# Designing a minibinder for a YlbF family regulator

The target is a YlbF family regulator from Bacillales.

Target sequence: MTEHLYTKDEIMAKTKELANMMVDTEEVDFFRRAEKTINQNEKIQKMISDIKAKQKELVNLKHYGKTEGVRQKEAEINALHAEVDEIPIVKEFKQSQNDVNEMLQLVSSTISNEVTNEINQRSDADEDSPLKQNK

Starting binder: MTLEELRQKVKEAIESGNWIDQLDAEDAAAKMLQNGELTREEAEEIFAGSPVMYFYFNVIVERANQ

Structure prediction before any mutation:
Amino acid sequence: MTEHLYTKDEIMAKTKELANMMVDTEEVDFFRRAEKTINQNEKIQKMISDIKAKQKELVNLKHYGKTEGVRQKEAEINALHAEVDEIPIVKEFKQSQNDVNEMLQLVSSTISNEVTNEINQRSDADEDSPLKQNK
Amino acid sequence: MTLEELRQKVKEAIESGNWIDQLDAEDAAAKMLQNGELTREEAEEIFAGSPVMYFYFNVIVERANQ
């Protein structure tokens, strides 16, 4: 009953099940809560909006070669980034991004490594039964 | 914005590593999806360099549908 080859669709169905489990992890739950808090914080949203506006101005200043304006605008943007990054919920949000990214990378590399390990283990087992594979 | 402009915005956000640039790109993509200017297949391709940005893009899309 388990002797058939798995289809691509069967593999993708299992992958979808795994993705649903990953969405229900503490790392992702923490991200959702942190992102909600940031989105509702009027001070943080105003700082983000100001940074976006200054980034647009910086692009224009660079385009027109206004060197002193570029340096002043970069300093303003850097100061706002430093200020917003010191807010505790922003630090938590940034950590949640790292945690989710690490989980995604770990799952991907684990799948690749375990497939390779299984192939190698099956090849080792076949050495002990040399007449097995052409039947 | 155009798909090419979005692609460049996402590329620059990945390179900067700055969470505000990344959130801005994710917001822009979510709006384009909602307006029919971006398909989910196009979003998968554009965010291929950052699975975490693709994840956040999808969270933003789900929130906007509420």
């Amino acid at each position: 009953m388990t002797e058939h080859l798995y289809t691509k669709d069967e593999i993708m169905a299992k992958t979808k099940e795994l993705a649903n489990m990953m969405v229900d992890t503490e790392e992702v739950d923490f991200f959702r809560r942190a992102e909600k808090t940031i989105n509702q914080n009027e001070k943080i949203q105003k700082m983000i909006s100001d940074i976006k506006a200054k980034q647009k101005e910086l692009v224009n200043l660079k385009h027109y070669g206004k060197t002193e304006g570029v340096r002043q605008k970069e300093a303003e943007i850097n100061a706002l980034h430093a200020e917003v990054d010191e807010i505790p919920i922003v630090k938590e949000f940034k950590q949640s991004q790292n945690d989710v990214n690490e989980m995604l990378q770990l799952v991907s590399s684990t799948i690749s490594n375990e497939v390779t390990n299984e192939i190698n283990q099956r090849s080792d087992a076949d050495e002990d039964s040399p007449l097995k594979q052409n039947k | 914005m155009t798909l090419e402009e979005l692609r460049q915005k996402v590329k620059e956000a990945i390179e900067s590593g700055n969470w505000i640039d990344q959130l801005d790109a994710e917001d822009a993509a979510a709006k384009m999806l909602q307006n029919g200017e971006l398909t989910r297949e196009e979003a998968e391709e554009i965010f291929a360099g950052s699975p975490v940005m693709y994840f956040y893009f999808n969270v933003i899309v789900e929130r906007a549908n509420q």

Every structure and binding effect described here is a computational prediction, not a measurement.

## Mutant 1

In the starting binder, Val52 rests against target Asn101, and Val59 against target Phe31. Is the Val52→His + Val59→Met mutant predicted to be a weaker or stronger partner?

Apparently neither. His52 adds a contact with target Gln97 and Met59 with target Arg32, while binder Tyr56 leaves target Gln97 for Glu35. Gains and losses may cancel, and the starting binder remains the best design so far.

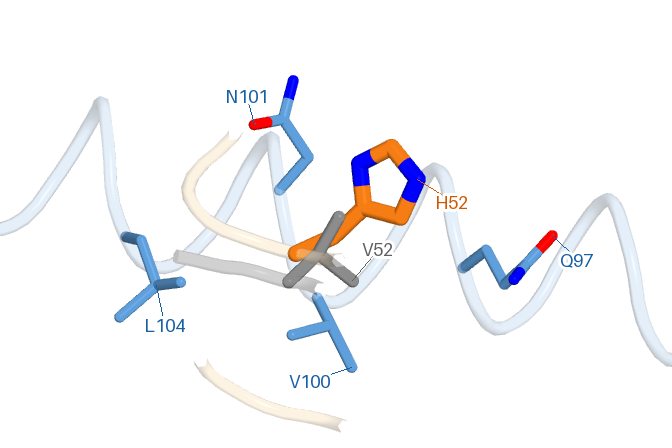
Val52→His, old side chain gray and new orange, with target Gln97, Val100, Asn101 and Leu104 in blue. Each close-up shows one of several predicted models, with close polar atoms joined by dashes; the text goes by what most predictions agree on, which may be fewer bonds.

## Mutant 2

Binder Ile20 touches target Ile48 and His81, and Phe55 touches target Val28 and Val100. Binder Tyr56 meets target Phe31 and hydrogen-bonds to the Gln97 backbone. Is Ile20→Val + Phe55→Tyr + Tyr56→Arg neutral for predicted binding?

No, it is severely detrimental and is discarded. No reliable bound structure emerges. Shrinking one hydrophobic contact while making others more polar could be responsible, but no single substitution can be blamed.

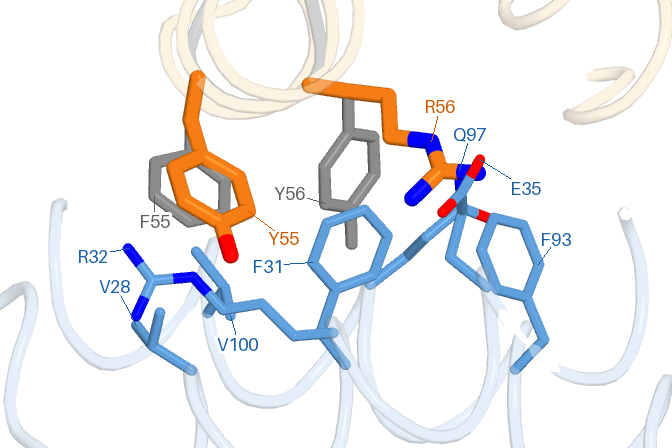
Phe55→Tyr + Tyr56→Arg, overlaid on the earlier pose, near target Val28, Phe31, Gln97 and Val100.

## Mutant 3

Binder Phe55 lies against target Val28 and Val100, and Arg63 forms a salt bridge with target Glu35. What impact does Phe55→Glu + Arg63→His have on computed binding strength?

It is essentially unaffected, and neither substitution is kept. Glu55 touches target Leu104 and His63 touches target Arg32, perhaps compensating for the lost contacts.

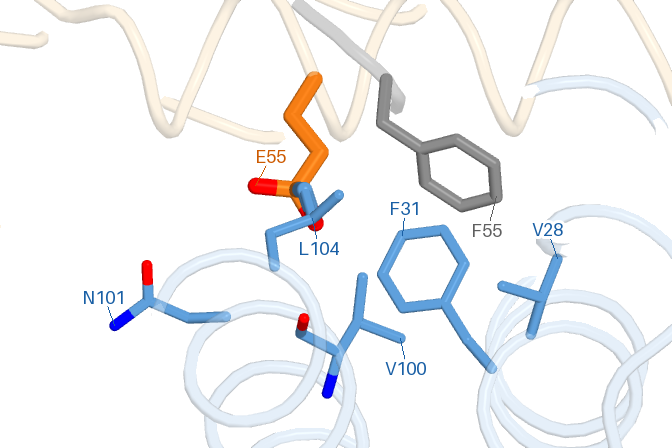
Phe55→Glu beside target Val28, Val100 and Leu104.

## Mutant 4

Trp19, on the binder's second helix, nestles among target Ile48, Val84, Val90, Phe93 and Lys94 and hydrogen-bonds to Asp85. Will Trp19→Leu let the modelled binder engage more strongly?

No, less strongly, so tryptophan stays. Leucine reaches only target Phe93 and Lys94. It cannot supply the hydrogen bond and is probably too small for this largely hydrophobic pocket.

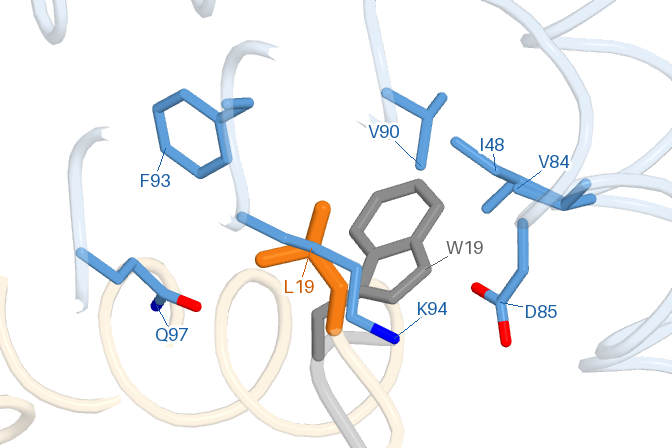
Trp19→Leu among target Ile48, Val84, Asp85, Phe93 and Lys94.

## Mutant 5

Binder Trp19 fills that pocket with a double ring whose NH bonds to target Asp85. Is Trp19→Tyr expected to make a weaker or stronger partner?

Weaker, it appears, and it is dropped. Tyrosine keeps a hydrogen bond to target Asp85 and contacts with Val90, Phe93 and Lys94, but misses Ile48 and Val84. Leucine misses these too, suggesting that tryptophan's breadth matters.

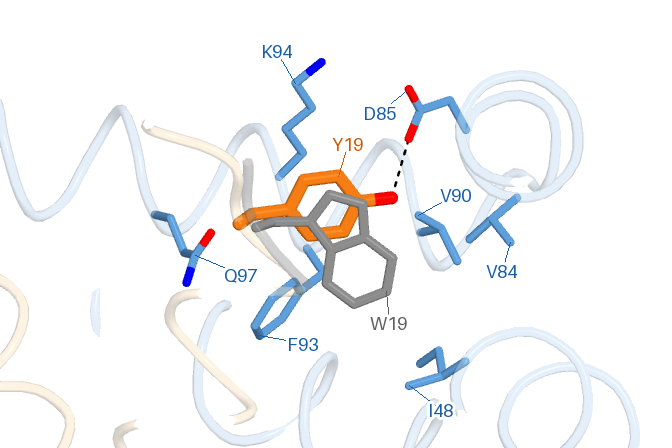
Trp19→Tyr among target Ile48, Val84, Asp85, Val90 and Phe93.

## Mutant 6

On the binder's fourth helix, Val52 contacts target Asn101, while Phe55 covers target Val28 and Val100. Is Val52→Ile + Phe55→Asp neutral as far as computed binding goes?

No, it is highly detrimental and is set aside. The binder cannot be placed with confidence. Aspartate may hold its charge against hydrophobic surface, and it is shorter and less suited to a helix than the glutamate tolerated earlier. Ile52 could also contribute.

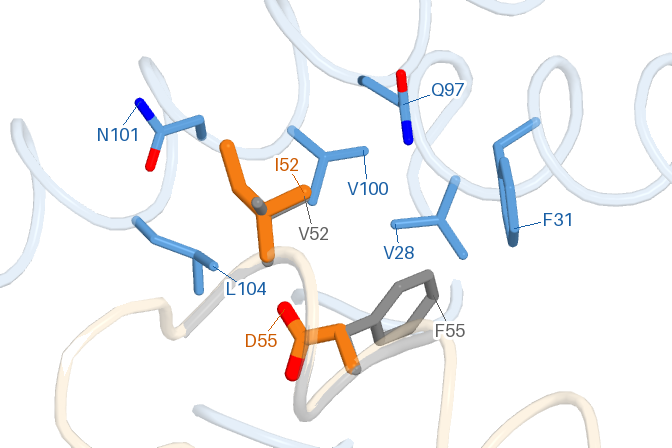
Val52→Ile + Phe55→Asp, overlaid on the earlier pose, near target Val28, Val100 and Asn101.

## Mutant 7

Binder Asp27 has no lasting target contact, whereas Phe55 meets target Val28 and Val100. How does Asp27→Pro + Phe55→Tyr affect predicted binding strength?

It falls sharply, and the pair is rejected. The bound arrangement is uncertain. Proline lacks a backbone NH and plausibly disrupts the second helix, though Tyr55 also appears in mutant 2 and may share responsibility.

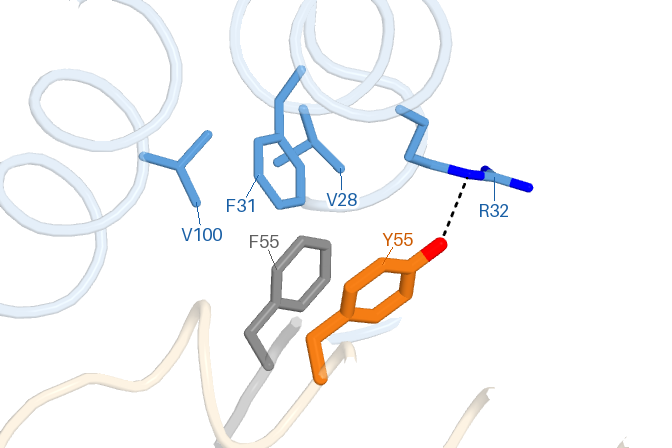
Phe55→Tyr with target Val28, Phe31, Arg32 and Val100.

## Mutant 8

Binder Ile60 makes no consistent contact, and Arg63 pairs with target Glu35. Is Ile60→Phe + Arg63→Glu predicted to let the binder engage more strongly?

Yes, and this becomes the best design so far. Phe60 lies against target Phe31 and Glu35, and binder Val59 gains target Arg32. Glu63 gives up the salt bridge and sits near the like-charged target Glu35. The new aromatic packing may outweigh that repulsion, or Glu63 may benefit from nearby target Arg32.

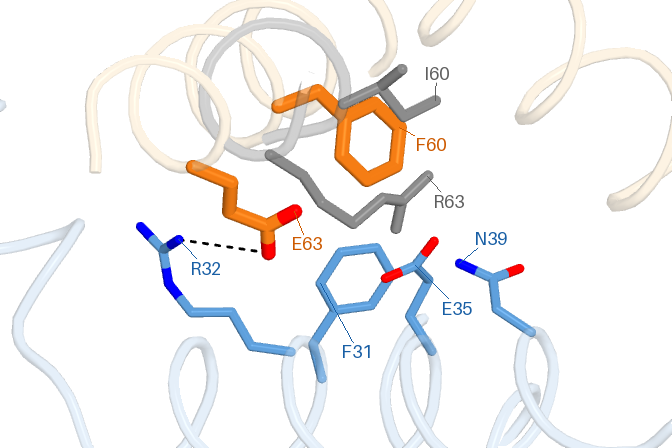
Ile60→Phe + Arg63→Glu facing target Phe31, Arg32 and Glu35.

## Mutant 9

Asp27 sits on the binder's second helix without a steady partner. Does Asp27→Lys give a weaker or stronger binder in the prediction?

Stronger, it appears, and Lys27 is carried forward. It forms a salt bridge with target Glu35 and a hydrogen bond with Asn39. A long, positive side chain seems to suit this acidic spot better than a short, negative one.

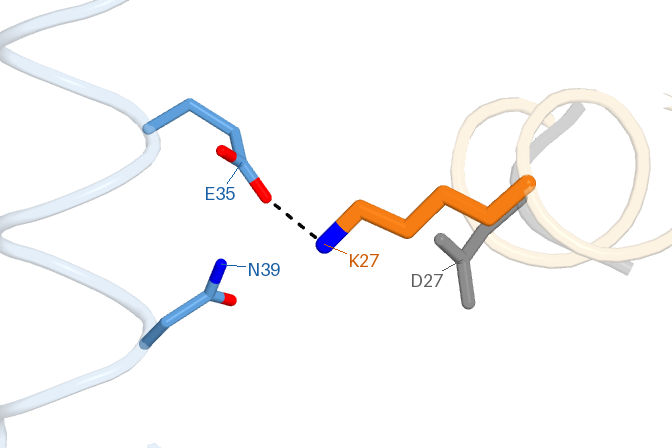
Asp27→Lys with target Glu35 and Asn39.

## Mutant 10

Asn18, in a binder loop, now hydrogen-bonds to target His81. Is Asn18→Asp a neutral change for modelled binding?

No, it is detrimental, so this mutant is not kept. Asp18 still bonds to target His81 and also rests against it, but binder Lys27 loses its hydrogen bond to target Asn39. That distant loss may matter; the local contacts do not explain the decline.

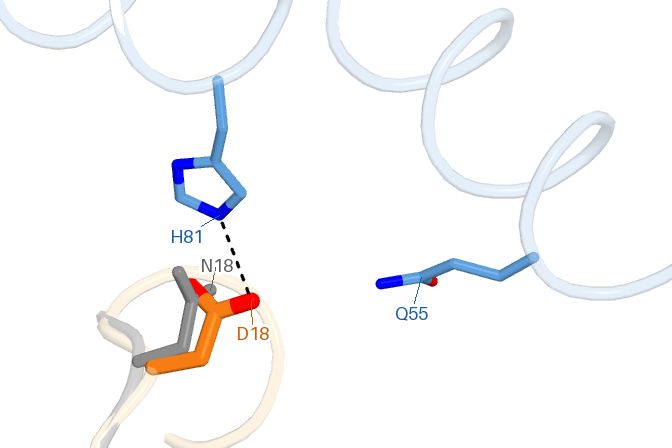
Asn18→Asp with target Gln55 and His81.

## Mutant 11

Binder Asp21 only grazes target Gln55. Binder Glu63, though close to target Glu35, now forms a salt bridge with Arg32. What does Asp21→Glu + Glu63→Arg do to expected binding strength?

It decreases, and both substitutions are dropped. Glu21 still only brushes target Gln55. Arg63 pairs with target Glu35, but target Arg32 loses its bridges to binder positions 62 and 63, which looks like a poor trade.

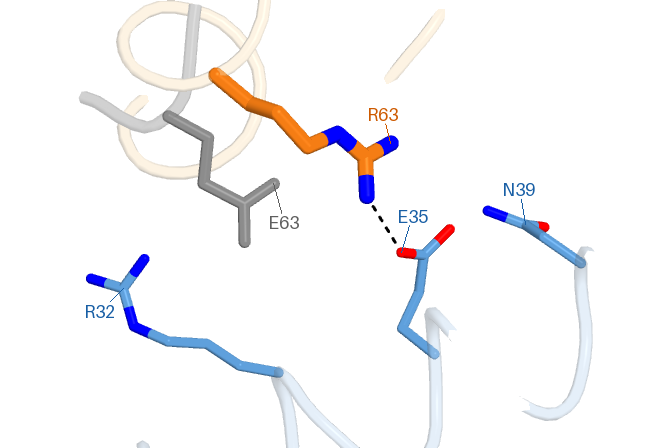
Glu63→Arg near target Arg32, Glu35 and Asn39.

## Mutant 12

Leu23, on the binder's second helix, fits against target Glu35 and Phe93. Will Leu23→Phe strengthen the computed interaction?

No, it weakens it, and leucine remains. Phe23 keeps target Phe93 but exchanges Glu35 for Phe31. The rigid ring may fit this space less well than a smaller, branched side chain.

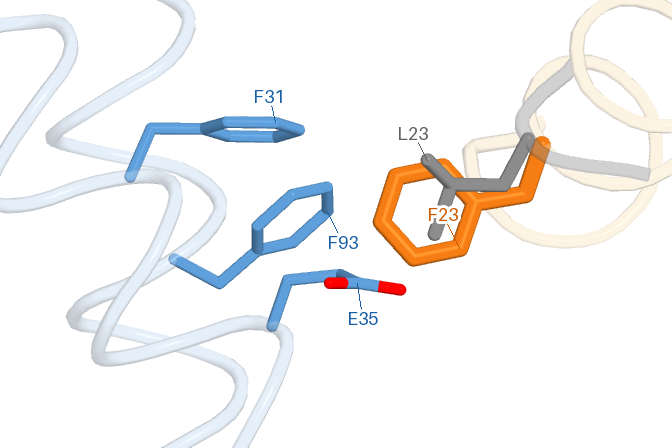
Leu23→Phe among target Phe31, Glu35 and Phe93.

## Mutant 13

Binder Leu23 touches target Glu35 and Phe93, one helical turn from the binder's Lys27. Is the Leu23→Trp mutant modelled as a weaker or stronger partner?

Weaker, it seems, so it is discarded. Trp23 reaches target Phe31, Glu35, Ile38 and Phe93. However, binder Lys27 loses its links to target Glu35 and Asn39, and binder Tyr56 loses its bond to the target Gln97 backbone. The extra bulk probably displaces useful polar contacts.

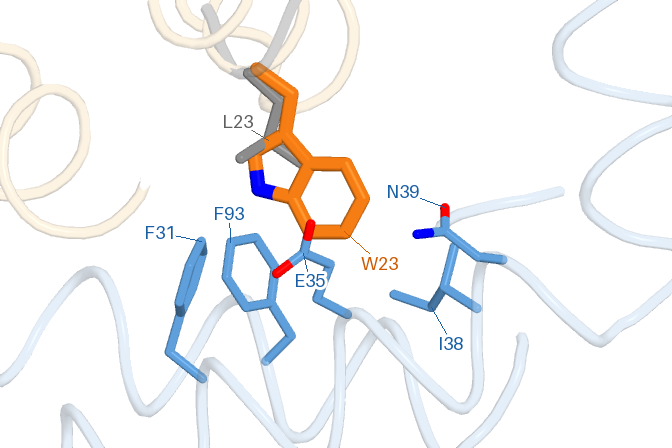
Leu23→Trp among target Phe31, Glu35, Ile38 and Phe93.

## Mutant 14

Binder Tyr56 touches target Phe31, Gln97 and Val100, hydrogen-bonding to Asn101 and the Gln97 backbone. Binder Val59 meets target Val28 and Arg32. Is Tyr56→Gln + Val59→Ile neutral for predicted binding?

Yes, roughly neutral, and the best design so far stands. Gln56 keeps target Phe31 and hydrogen-bonds to Gln97, while Ile59 touches target Phe31 and Arg32. The tyrosine ring appears replaceable.

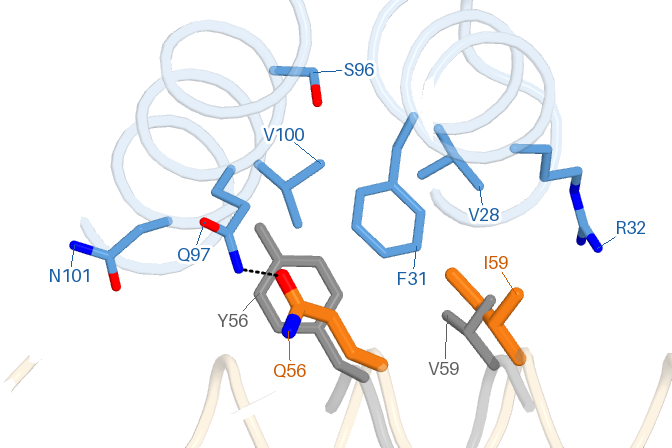
Tyr56→Gln + Val59→Ile facing target Val28, Phe31, Arg32 and Gln97.

## Mutant 15

Binder Val52 contacts target Asn101, while Tyr56 spans target Phe31, Gln97, Val100 and Asn101. What is the impact of Val52→Arg + Tyr56→Leu on modelled binding strength?

It increases, and both substitutions are kept. Arg52 lies along target Gln97 and Asn101, and Leu56 against target Phe31 and Val100. Binder Phe55 gains target Met103, although binder Asn18 loses its hydrogen bond to target His81. The pair may work by matching polar with polar surface and nonpolar with nonpolar.

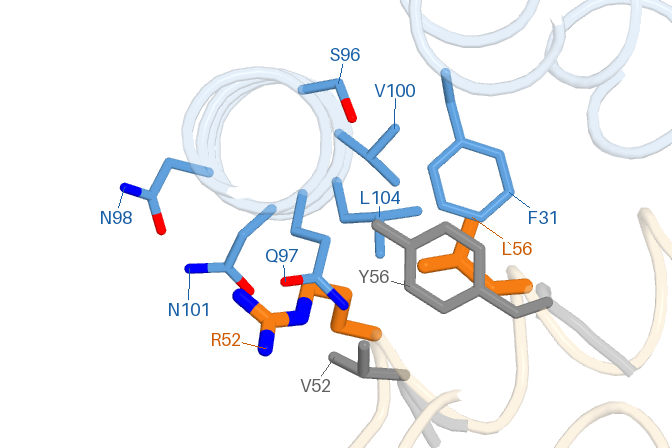
Val52→Arg + Tyr56→Leu facing target Phe31, Gln97, Val100 and Asn101.

## Mutant 16

Binder Asn18 now simply rests on target His81. Arg40 and Glu42, on the binder's third helix, have no persistent target contacts. Will Asn18→Asp + Arg40→Glu + Glu42→Gln let the binder engage more strongly in the model?

Yes, and this is now the best design so far. Asp18 restores the hydrogen bond to target His81, while Glu40 and Gln42 stay out of contact. Asn18→Asp alone is unfavorable in mutant 10, where that bond already exists, so the gain may reflect the changed background or the altered surface charge.

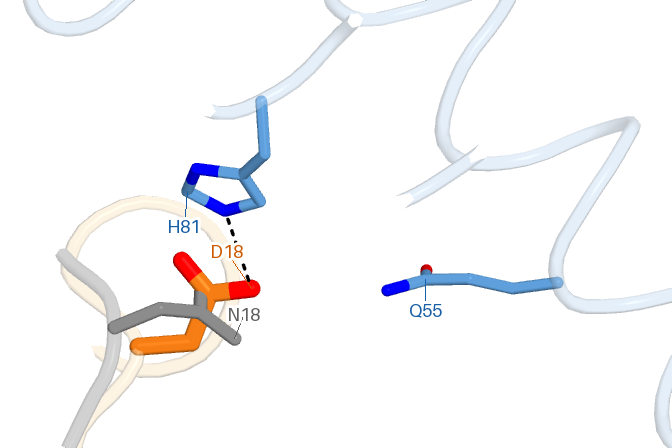
Asn18→Asp beside target His81 and Gln55.

## Mutant 17

Binder Phe55 now sits among target Met22, Val23, Val28, Val100, Met103 and Leu104, and Glu63 lies near target Glu35. Is Phe55→Met + Glu63→Lys predicted to make a weaker or stronger partner?

Weaker, apparently, and it is rejected. Met55 loses target Val28 and Val100, while Lys63 forms a salt bridge with target Glu35. Poorer hydrophobic filling is a likely cause, though a positive residue at binder position 63 also accompanies the decline in mutant 11.

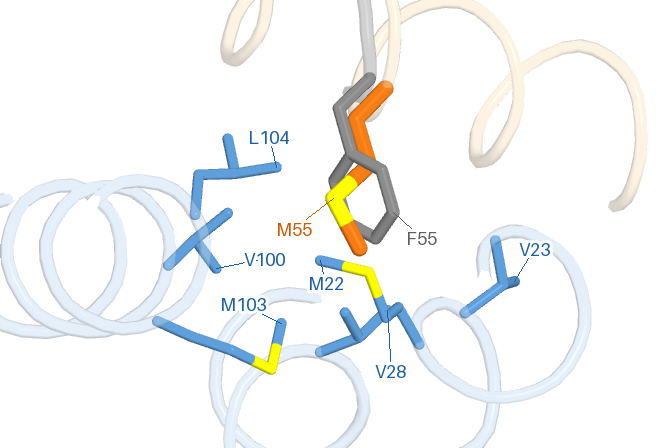
Phe55→Met among target Met22, Val23, Val28, Val100, Met103 and Leu104.

## Mutant 18

Binder Glu26 has no regular partner, while Lys27 forms a salt bridge with target Glu35. Is Glu26→Gln + Lys27→Asp neutral for computed binding?

No, it is strongly detrimental and is dropped. Neither new residue holds a target contact, and binder Leu23 also parts from target Glu35. Losing the salt bridge probably matters most, since this reverses the substitution in mutant 9.

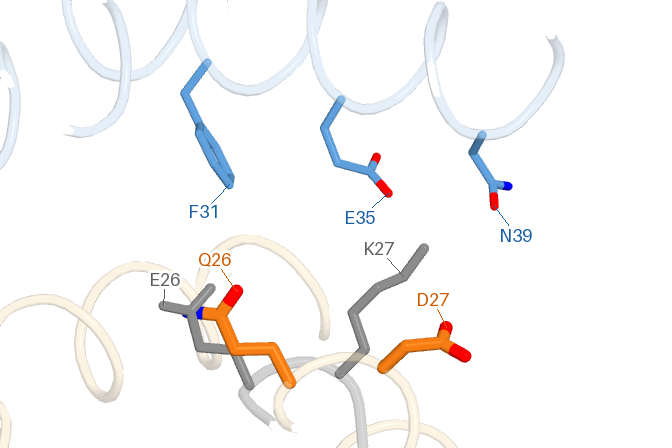
Glu26→Gln + Lys27→Asp near target Phe31, Glu35 and Asn39.

## Mutant 19

Binder Asp21 skims target Gln55, and Lys27 pairs with target Glu35. How does Asp21→His + Lys27→Glu change predicted binding strength?

It decreases, so neither is kept. His21 gains a hydrogen bond to target Gln55, but Glu27 puts a negative charge beside target Glu35. Binder Trp19 loses target Ile38, and Leu23 loses target Glu35. Replacing attraction with repulsion likely outweighs the new bond.

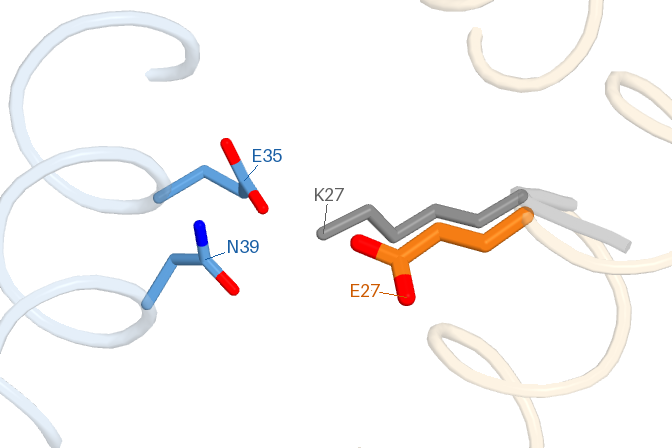
Lys27→Glu with target Glu35 and Asn39.

## The final design and what the target favors

Mutant 16 is the best design overall, predicted to bind far better than the starting binder and with a confidently modelled interface. It carries Asn18→Asp + Asp27→Lys + Arg40→Glu + Glu42→Gln + Val52→Arg + Tyr56→Leu + Ile60→Phe + Arg63→Glu.

Final binder: MTLEELRQKVKEAIESGDWIDQLDAEKAAAKMLQNGELTEEQAEEIFAGSPRMYFLFNVFVEEANQ

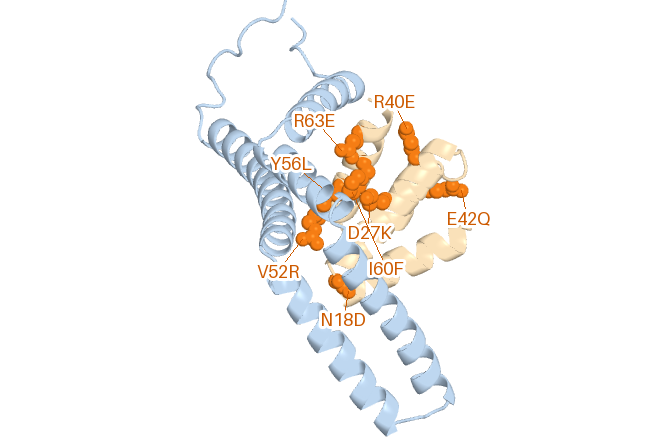
The final complex, target pale blue and binder pale orange, with side chains that differ from the start as orange spheres.

On the binder's second helix, the predictions favor tryptophan at 19, filling the hydrophobic pocket and bonding to target Asp85, leucine at 23, and a positive side chain at 27 facing target Glu35. Binder Ile20 adds packing against target Ile48 and His81, and Asp24 pairs with target Lys52. Whether aspartate suits binder position 18 seems to depend on context.

On the fourth helix, they favor hydrophobic Phe55, Leu56, Val59 and Phe60 over the target surface around Val28, Phe31 and Val100. Flanking these are Arg52, beside target Gln97 and Asn101, and glutamates at 62 and 63, near target Arg32. Evidence on this helix comes from combined substitutions, so individual contributions are less certain.

The predictions argue against shrinking binder Trp19, placing aromatic rings at 23 or putting an acid at 27. More tentatively, they disfavor proline in the second helix, a positive charge at 63, and tyrosine, aspartate or methionine at 55.